# Reworking a Nanobody Paratope on a DUF1878 Domain Protein

The surface to be covered is built mostly from helices. Ser6, Glu7, Leu9, Ile10, Leu13, Tyr14, Ser17 and Ile18 of the target supply a largely greasy strip that ends in the basic pair Arg20 and Lys21. Beside it lies an acidic edge, with Asp48 and Glu51 on a helix and Glu52 and Glu56 in the loop that follows. Val53 and Gln55 share that loop, and His60 sits on a strand nearby. The target is a DUF1878 domain-containing protein from Bacilli, and the chain studied may be one domain of it.

Target: MLRLKSEELITLLYHLSIMRKPFKKGIKKKHSKAEVKDFVATYQSILDKLEEVDQEAELHEINLENDEIELLRSFLPWYIGELEAEINEEQQQGLDILKTINHMLLIPA

The binder is a nanobody, numbered here sequentially along its chain.

Starting binder: QVQLQESGGGLVQAGGSLRLSCAASGSVSGYTLMTWYRQAPGKQREWVATMTRKGLEFYASSVEGRFTLSRDNAKNTVYLQMNSLKPEDTAVYYCNLFTEESNYWGQGTQVTVSS

In silico complex, binder last:
């Protein structure tokens, strides 16, 4: 169970949205057509769940399946590293939020 | 190519109201996220509010209950109604529009709230 405040949810939704096409392009280089289809569906399921929340809640509960958790555990450390390598510091607040979410995913379900 | 223009900023006394507009020009076929940020001098840019493509609205805790998003699709404009303004709301307010592949920023509009 991933529990996100609204800013954390929006930050994750934003970054996953902008990386949707780059993610697909990257996995196509390493995986079969069937595997790519499964990864793309998993990625999209995460995006859909982030938009299926009660906007009135103070804390959003996101029920991720095991394959969705594993996808995020692989994606976020890599993406955080990419953001840290950028010169533009405008995303520093979003970077700290992504690190917080990544720590949440390390806690056993 | 989309260009964003914020307007509606200005000087207002505490307790007052302002309505910010973010008008998009050019070909806008839809957006995934429409977000307002603000930045006070010497501080990091702060998230204020987001409207998603499905129409969900999210607000920072510091503005919830005081600020309201709305949209006029015919004018390609998103609004931020700011009520019960506090000196702490003083900042340059930026709108951000994310479409399927492109991320657009406005140049900002100054809001100054005097005590």
């Amino acid at each position: 169970m991933l529990r996100l405040k609204s800013e954390e949810l929006i930050t994750l939704l934003y970054h996953l949205s902008i990386m949707r096409k780059p993610f697909k392009k990257g996995i196509k280089k390493k995986h079969s057509k069937a595997e790519v289809k499964d990864f793309v569906a998993t990625y999209q399921s995460i995006l859909d769940k982030l938009e299926e929340v009660d906007q009135e809640a103070e804390l959003h509960e996101i029920n991720l399946e095991n394959d969705e958790i594993e996808l995020l555990r692989s994606f976020l450390p890599w993406y955080i590293g990419e953001l840290e390598a950028e010169i533009n510091e405008e995303q520093q607040q979003g970077l700290d939020i992504l690190k917080t979410i990544n720590h949440m995913l390390l806690i056993p379900a | 190519q989309v260009q964003l223009q914020e307007s509606g900023g200005g000087l207002v006394q505490a307790g007052g109201s302002l309505r910010l507009s973010c008008a998009a020009s050019g070909s806008v076929s839809g957006y995934t996220l429409m977000t307002w940020y603000r930045q006070a001098p010497g501080k990091q840019r702060e998230w204020v509010a987001t409207m998603t493509r499905k129409g969900l609205e999210f607000y920072a805790s510091s503005v919830e209950g005081r600020f309201t998003l709305s949209r006029d699709n015919a004018k390609n404009t998103v609004y931020l109604q700011m009520n019960s303004l506090k000196p702490e709301d003083t900042a340059v307010y930026y709108c951000n529009l994310f479409t399927e592949e492109s991320n657009y920023w406005g140049q900002g509009t100054q809001v100054t709230v005097s005590s």

In the starting model, the binder's Phe58, in CDR2, packs against Leu9, Ile10, Val53, Gln55 and His60 of the target. Its Leu33 (CDR1) and Asn103 (CDR3) meet Tyr14, its Phe98 (CDR3) lies on Ser17 and Ile18, and its Lys54 (CDR2) rests on Glu51.

All structures here are computed, and so is every verdict on whether a replacement strengthens, weakens or maintains binding; nothing was measured. Each mutant is compared with the reference, meaning the best design so far, and takes its place only if predicted to bind better.

## F58T/N103I

As long as F58T and N103I are included, the binder is predicted to underperform the reference by a wide margin. The reference stays. In it, Phe58 packs on five target residues, while Asn103 hydrogen-bonds to Tyr14 and packs on it. The mutant has no dependable modelled placement, so its new contacts cannot be read. Threonine is much smaller than phenylalanine and probably fills the greasy pocket poorly, but the two replacements came together and their shares cannot be separated.

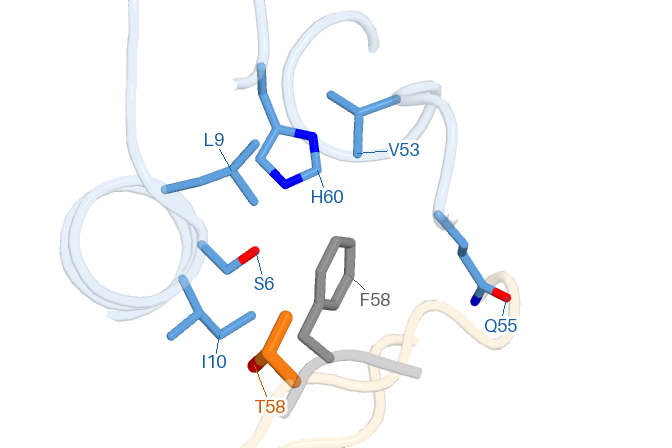
F58T, with the old side chain in gray, the new one in orange and target residues Ser6, Leu9, Ile10, Val53, Gln55 and His60 in blue. Throughout, dashed lines are the polar contacts of just the one model drawn; the description keeps to bonds found in a majority of the models.

## F58I/N96V

If the binder takes on F58I/N96V, its engagement with the target is predicted to be preserved. The reference is kept. Ile58 still packs on Leu9, Ile10 and Gln55 and adds Ser6, but gives up Val53 and His60. Residue 96, in CDR3, goes from a faint touch on Tyr14 to no steady contact. Elsewhere Lys54 gains a salt bridge with Asp48, while Phe98 loses its packing on Ser17 and Ile18. Isoleucine is bulky and greasy, which probably lets it stand in for much of the phenylalanine.

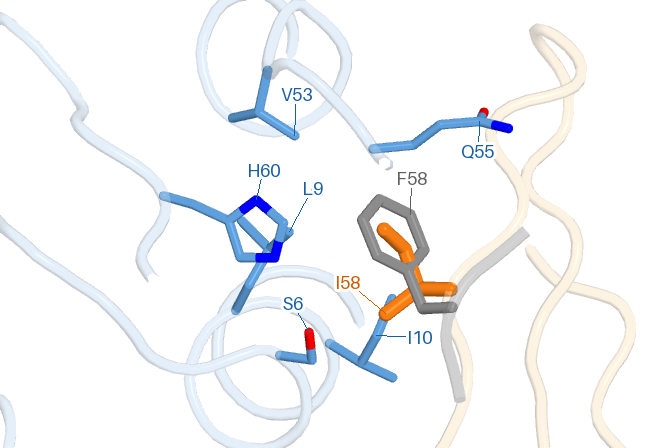
F58I beside target residues Ser6, Leu9, Ile10, Val53, Gln55 and His60.

## T50P/F58L

If we introduce T50P/F58L, what we will see is much looser predicted binding, and the reference is unchanged. Thr50, in CDR2, packs on Ile10 of the target, next to the area held by Phe58. With both positions altered, the model finds no reliable pose. Leucine is greasy, as isoleucine is, so lost polarity matching is not an obvious culprit; proline, which restricts the backbone, may be. The pair does not settle the question.

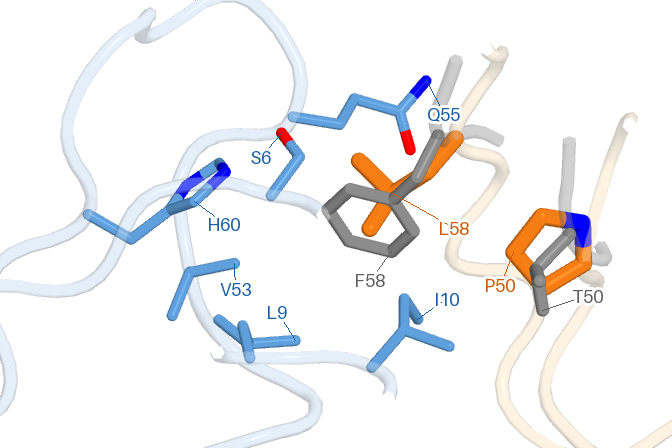
T50P and F58L, with target residues Ser6, Leu9, Ile10, Val53, Gln55 and His60.

## Y59A

The predicted effect of Y59A on binding, judged against the reference, is a reduction, so the reference stands. Tyr59, at the end of CDR2, only grazes Ser6 of the target, and Ala59 has no steady contact at all. So slight a touch hardly explains the loss. Removing a large aromatic ring may instead unsettle the binder's own loop, though the contacts cannot show this.

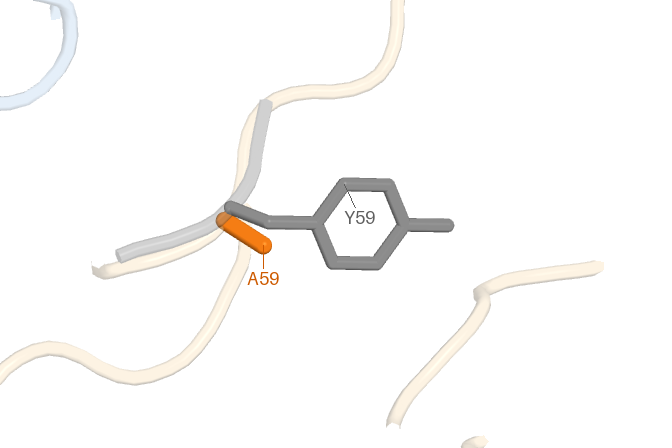
Y59A, where no target residue is close enough to be drawn.

## T50P/F98Y

The predicted outcome for T50P/F98Y, with the reference as the point of comparison, is a heavy loss. The reference remains in place. Thr50 packs on Ile10, and Phe98 in CDR3 packs on Ser17 and Ile18. The mutant again lacks a trustworthy pose. Tyrosine keeps the aromatic ring and adds only a hydroxyl, so the stiffer proline is again a plausible cause, but it has yet to be seen without a partner.

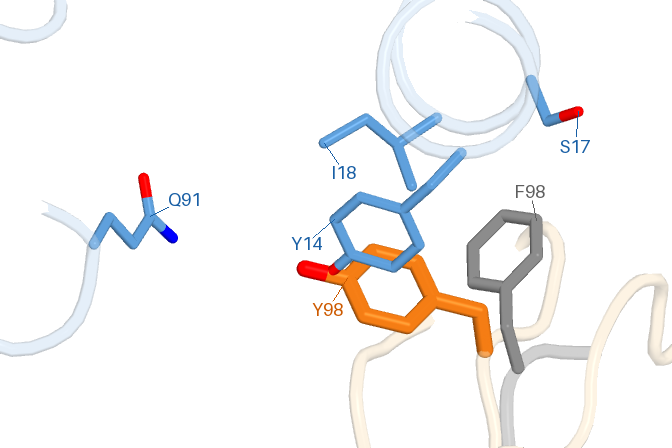
F98Y laid onto the earlier design's pose, with target residues Tyr14, Ser17, Ile18 and Gln91.

## R53S

R53S, binder against the target: a predicted improvement on the reference. The mutant becomes the new reference. Arg53, in CDR2, has only a marginal contact with Glu51 of the target, and Ser53 has much the same. On charge alone, arginine would seem the better neighbor for a glutamate, yet losing it carries no predicted cost. The contacts do not explain the gain.

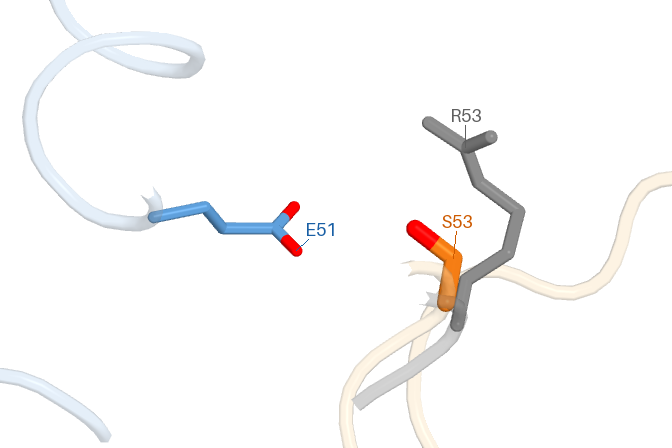
R53S beside target residue Glu51.

## E100D

As long as E100D is included, the binder is predicted to track the reference closely, and the reference is retained. Glu100, in CDR3, forms a salt bridge with Arg20 of the target, and its backbone hydrogen-bonds to Lys21. Asp100 keeps the salt bridge but not the backbone bond. Aspartate carries the same negative charge on a shorter side chain, which probably accounts for the small effect.

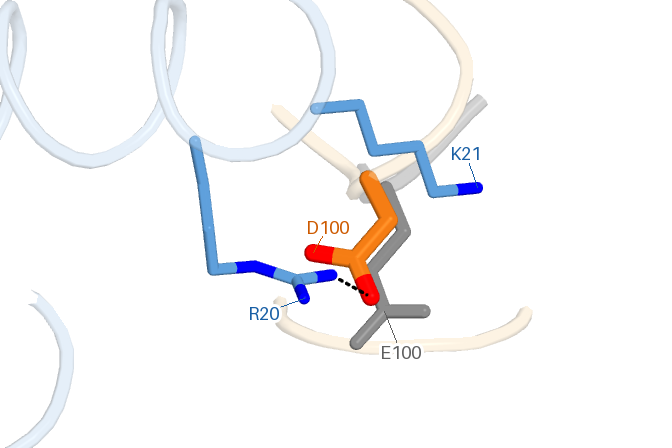
E100D beside target residues Arg20 and Lys21.

## F58W

If the binder takes on F58W, its engagement with the target is predicted to be severely impaired. The reference is not replaced. Phe58 now packs on Ile10, Val53, Gln55 and His60. For Trp58 the model offers no pose worth reading. Tryptophan is aromatic and greasy but larger, so the likely problem is room: the pocket seems to accept phenylalanine's bulk and little more.

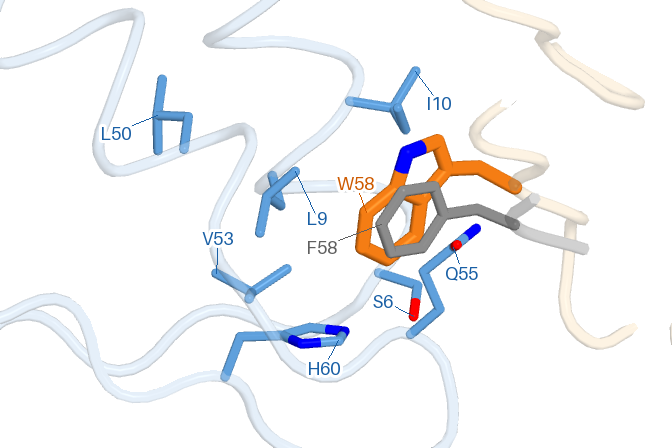
F58W with target residues Ser6, Leu9, Ile10, Leu50, Val53, Gln55 and His60.

## Y31D

If we introduce Y31D, what we will see is far looser predicted binding, and the reference holds. Yet neither Tyr31, in CDR1, nor Asp31 has a steady contact with the target. The interface therefore gives no direct reason. Exchanging a large aromatic side chain for a small charged one may disturb the loop itself, but that remains a guess.

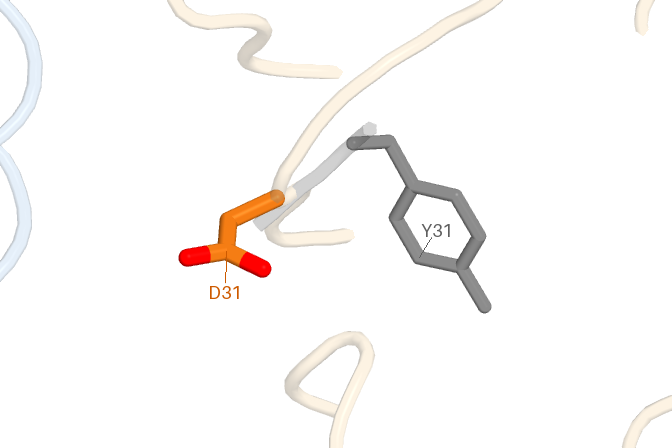
Y31D, where no target residue is close enough to be drawn.

## K54R/S102R

The predicted effect of K54R/S102R on binding, judged against the reference, is an improvement. This double mutant is the new reference. Lys54 packs on Glu51 of the target; Arg54 does too, and adds salt bridges with Asp48 and Glu51. Residue 102, in CDR3, has no steady contact before or after. A positive side chain suits this acidic edge, so Arg54 is the likelier contributor, although S102R was never tested apart from it.

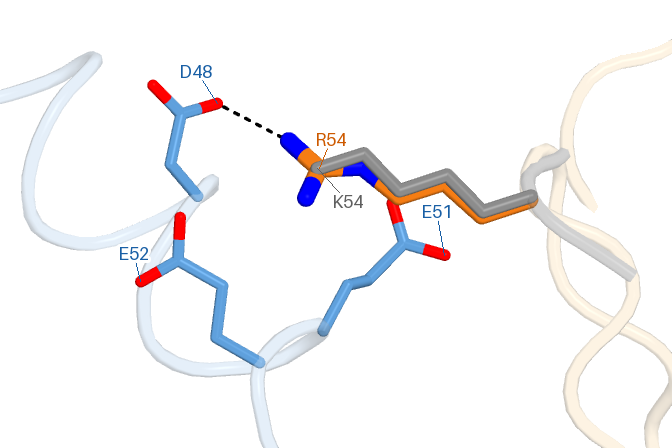
K54R beside target residues Asp48, Glu51 and Glu52.

## L33P/E57F

The predicted outcome for L33P/E57F, with the reference as the point of comparison, is a loss, and the reference carries on. Leu33 packs on Leu13 and Tyr14 of the target, whereas Pro33 has no steady contact. Phe57, in CDR2, retains the hydrogen bond to Gln55, as it can because the bond comes from the binder's backbone. Arg54 loses its salt bridge with Glu51, while Glu100 and Glu101 gain packing on Lys21. The lost greasy contact at 33 is a probable factor, but E57F cannot be cleared.

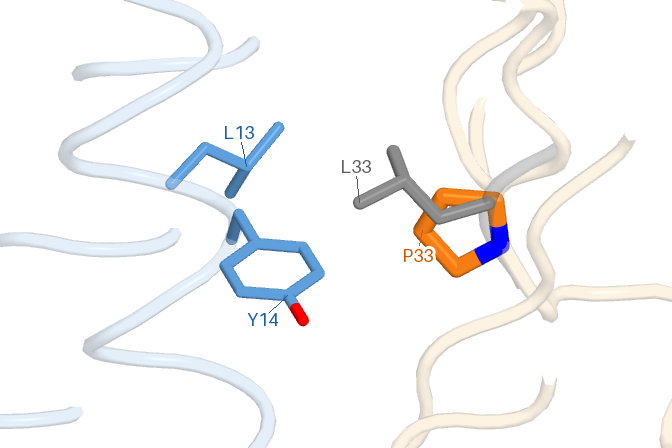
L33P beside target residues Leu13 and Tyr14.

## F98A

F98A, binder against the target: a predicted improvement on the reference, and the mutant takes over that role. Phe98 packs on Ser17 and Ile18; Ala98 packs on Tyr14 instead. Around it, Thr32 of CDR1 now packs on Ser17, and Glu100 gains packing and a backbone-to-backbone hydrogen bond with Arg20. Phe58 loses contact with Ser6. The smaller side chain may let CDR3 sit closer to the helix, so that neighboring residues do more of the work.

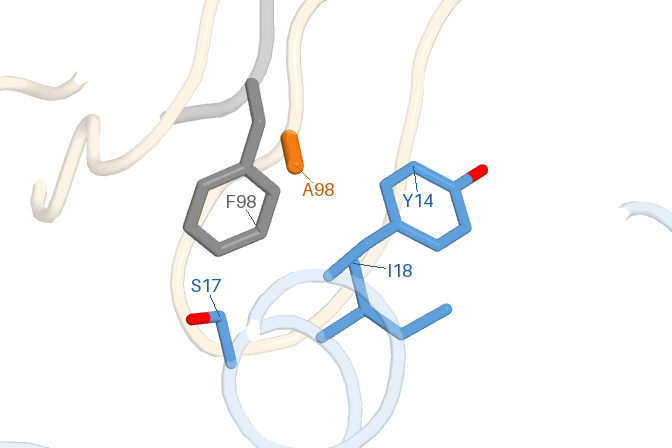
F98A beside target residues Tyr14, Ser17 and Ile18.

## N103M

As long as N103M is included, the binder is predicted to perform on a par with the reference, which stays. Asn103 both hydrogen-bonds to Tyr14 of the target and packs on it. Met103 gives up the hydrogen bond, keeps the packing and extends it to Gln91. The added greasy contact probably offsets the lost polar one.

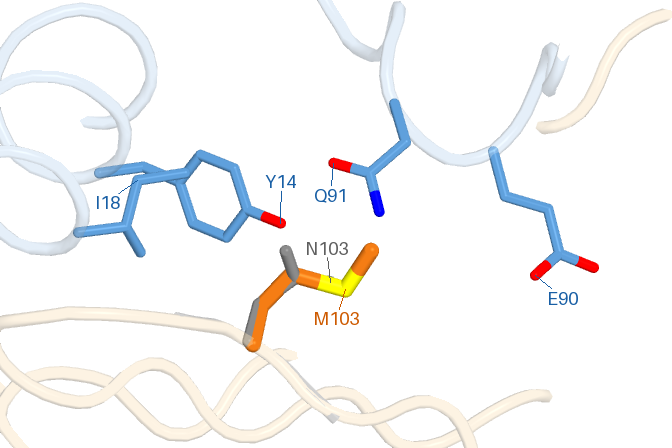
N103M with target residues Tyr14, Ile18, Glu90 and Gln91.

## N103S

If the binder takes on N103S, its engagement with the target is predicted to be preserved, with no change of reference. Ser103 keeps both the hydrogen bond to Tyr14 and the packing on it. Serine is smaller than asparagine but also polar, which plausibly explains why so little changes.

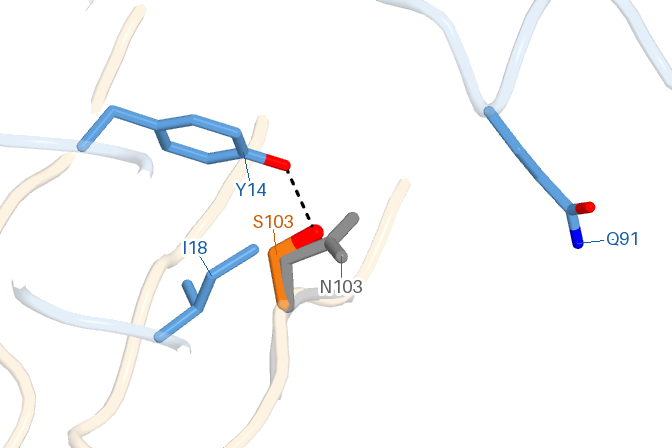
N103S with target residues Tyr14, Ile18 and Gln91.

## F58N

If we introduce F58N, what we will see is much looser predicted binding. The reference is untouched. Phe58 packs on Ile10, Val53 and Gln55 of the target; Asn58 keeps only Ile10. Thr32 loses Ser17 and Tyr37 loses Gln93, while Tyr31 gains packing on Glu51 and Glu101 a salt bridge with Lys21. Those gains evidently do not compensate. A small polar side chain is a poor match for a greasy pocket.

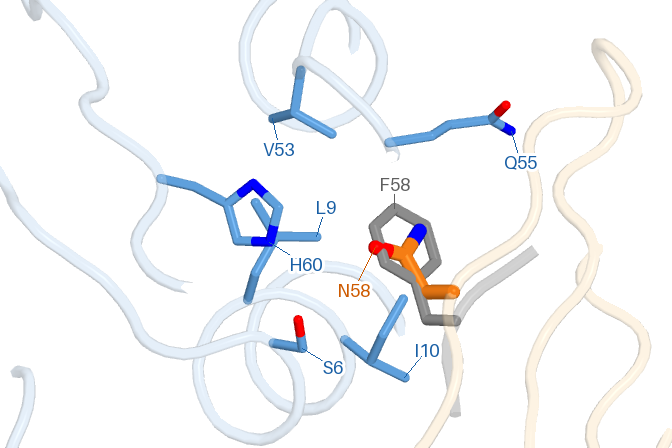
F58N with target residues Ser6, Leu9, Ile10, Val53, Gln55 and His60.

## T99Y

The predicted effect of T99Y on binding, judged against the reference, is a large reduction, so the reference survives. Thr99, in CDR3, shares a backbone-to-backbone hydrogen bond with Ile18 of the target. Tyr99 has no steady contact, and Glu100 loses its salt bridge, packing and backbone bond with Arg20. The bulkier side chain probably shifts this stretch of CDR3 away from the target.

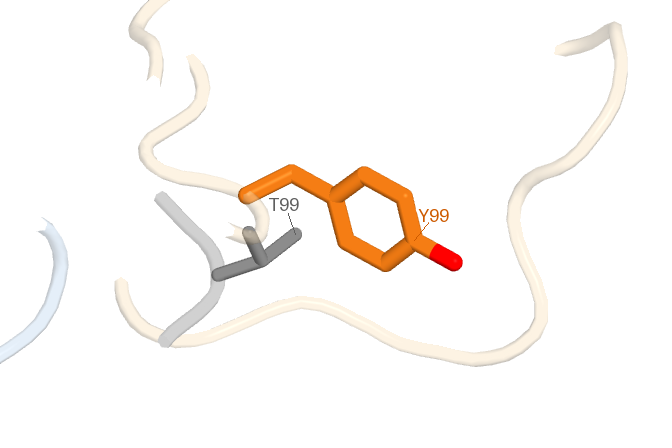
T99Y, where no target residue is close enough to be drawn.

## The final design

The best design overall is the F98A mutant, which also carries R53S, K54R and S102R. It is predicted to bind far better than the starting binder, through a confidently modelled interface.

Final binder: QVQLQESGGGLVQAGGSLRLSCAASGSVSGYTLMTWYRQAPGKQREWVATMTSRGLEFYASSVEGRFTLSRDNAKNTVYLQMNSLKPEDTAVYYCNLATEERNYWGQGTQVTVSS

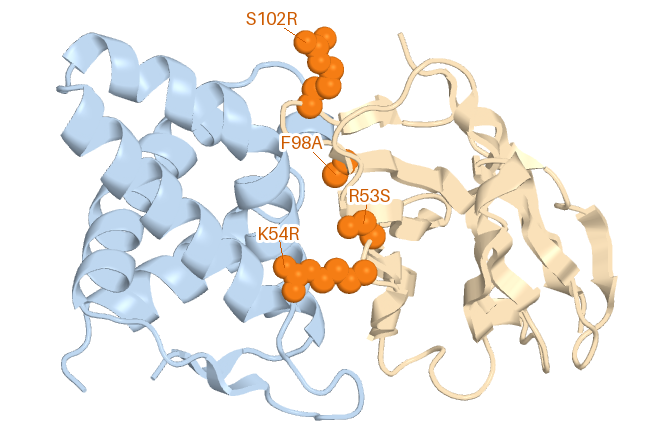
The whole final complex, with the target in pale blue, the binder in pale orange and the side chains that differ from the start as orange spheres.

## What this target wants from a binder

The predictions favor a greasy side chain of the right size at position 58, set against Ile10, Val53 and Gln55 of the target. Phenylalanine serves best, and isoleucine held its own alongside N96V. Tryptophan and asparagine each fail alone; threonine and leucine failed only in company, so their own effects stay uncertain.

At position 54, facing Asp48 and Glu51, a positive charge fits, and arginine appears to beat lysine, with the reservation that S102R came with it. At position 100, an acid suits Arg20, and glutamate and aspartate are nearly interchangeable. Position 103, over Tyr14, is forgiving: asparagine, serine and methionine do about equally well. Position 98 favors small alanine over phenylalanine, and Leu33 is worth keeping for its packing on Leu13 and Tyr14.

The predictions advise against tyrosine at 99, where the backbone meets Ile18, and against losing the aromatic residues at 31 and 59, even though neither makes a firm contact. Proline at 50 is suspect, having appeared in two heavy losses, but always with a second replacement. Finally, the gain from serine at 53 is a reminder that a contact list does not capture everything the predictions respond to.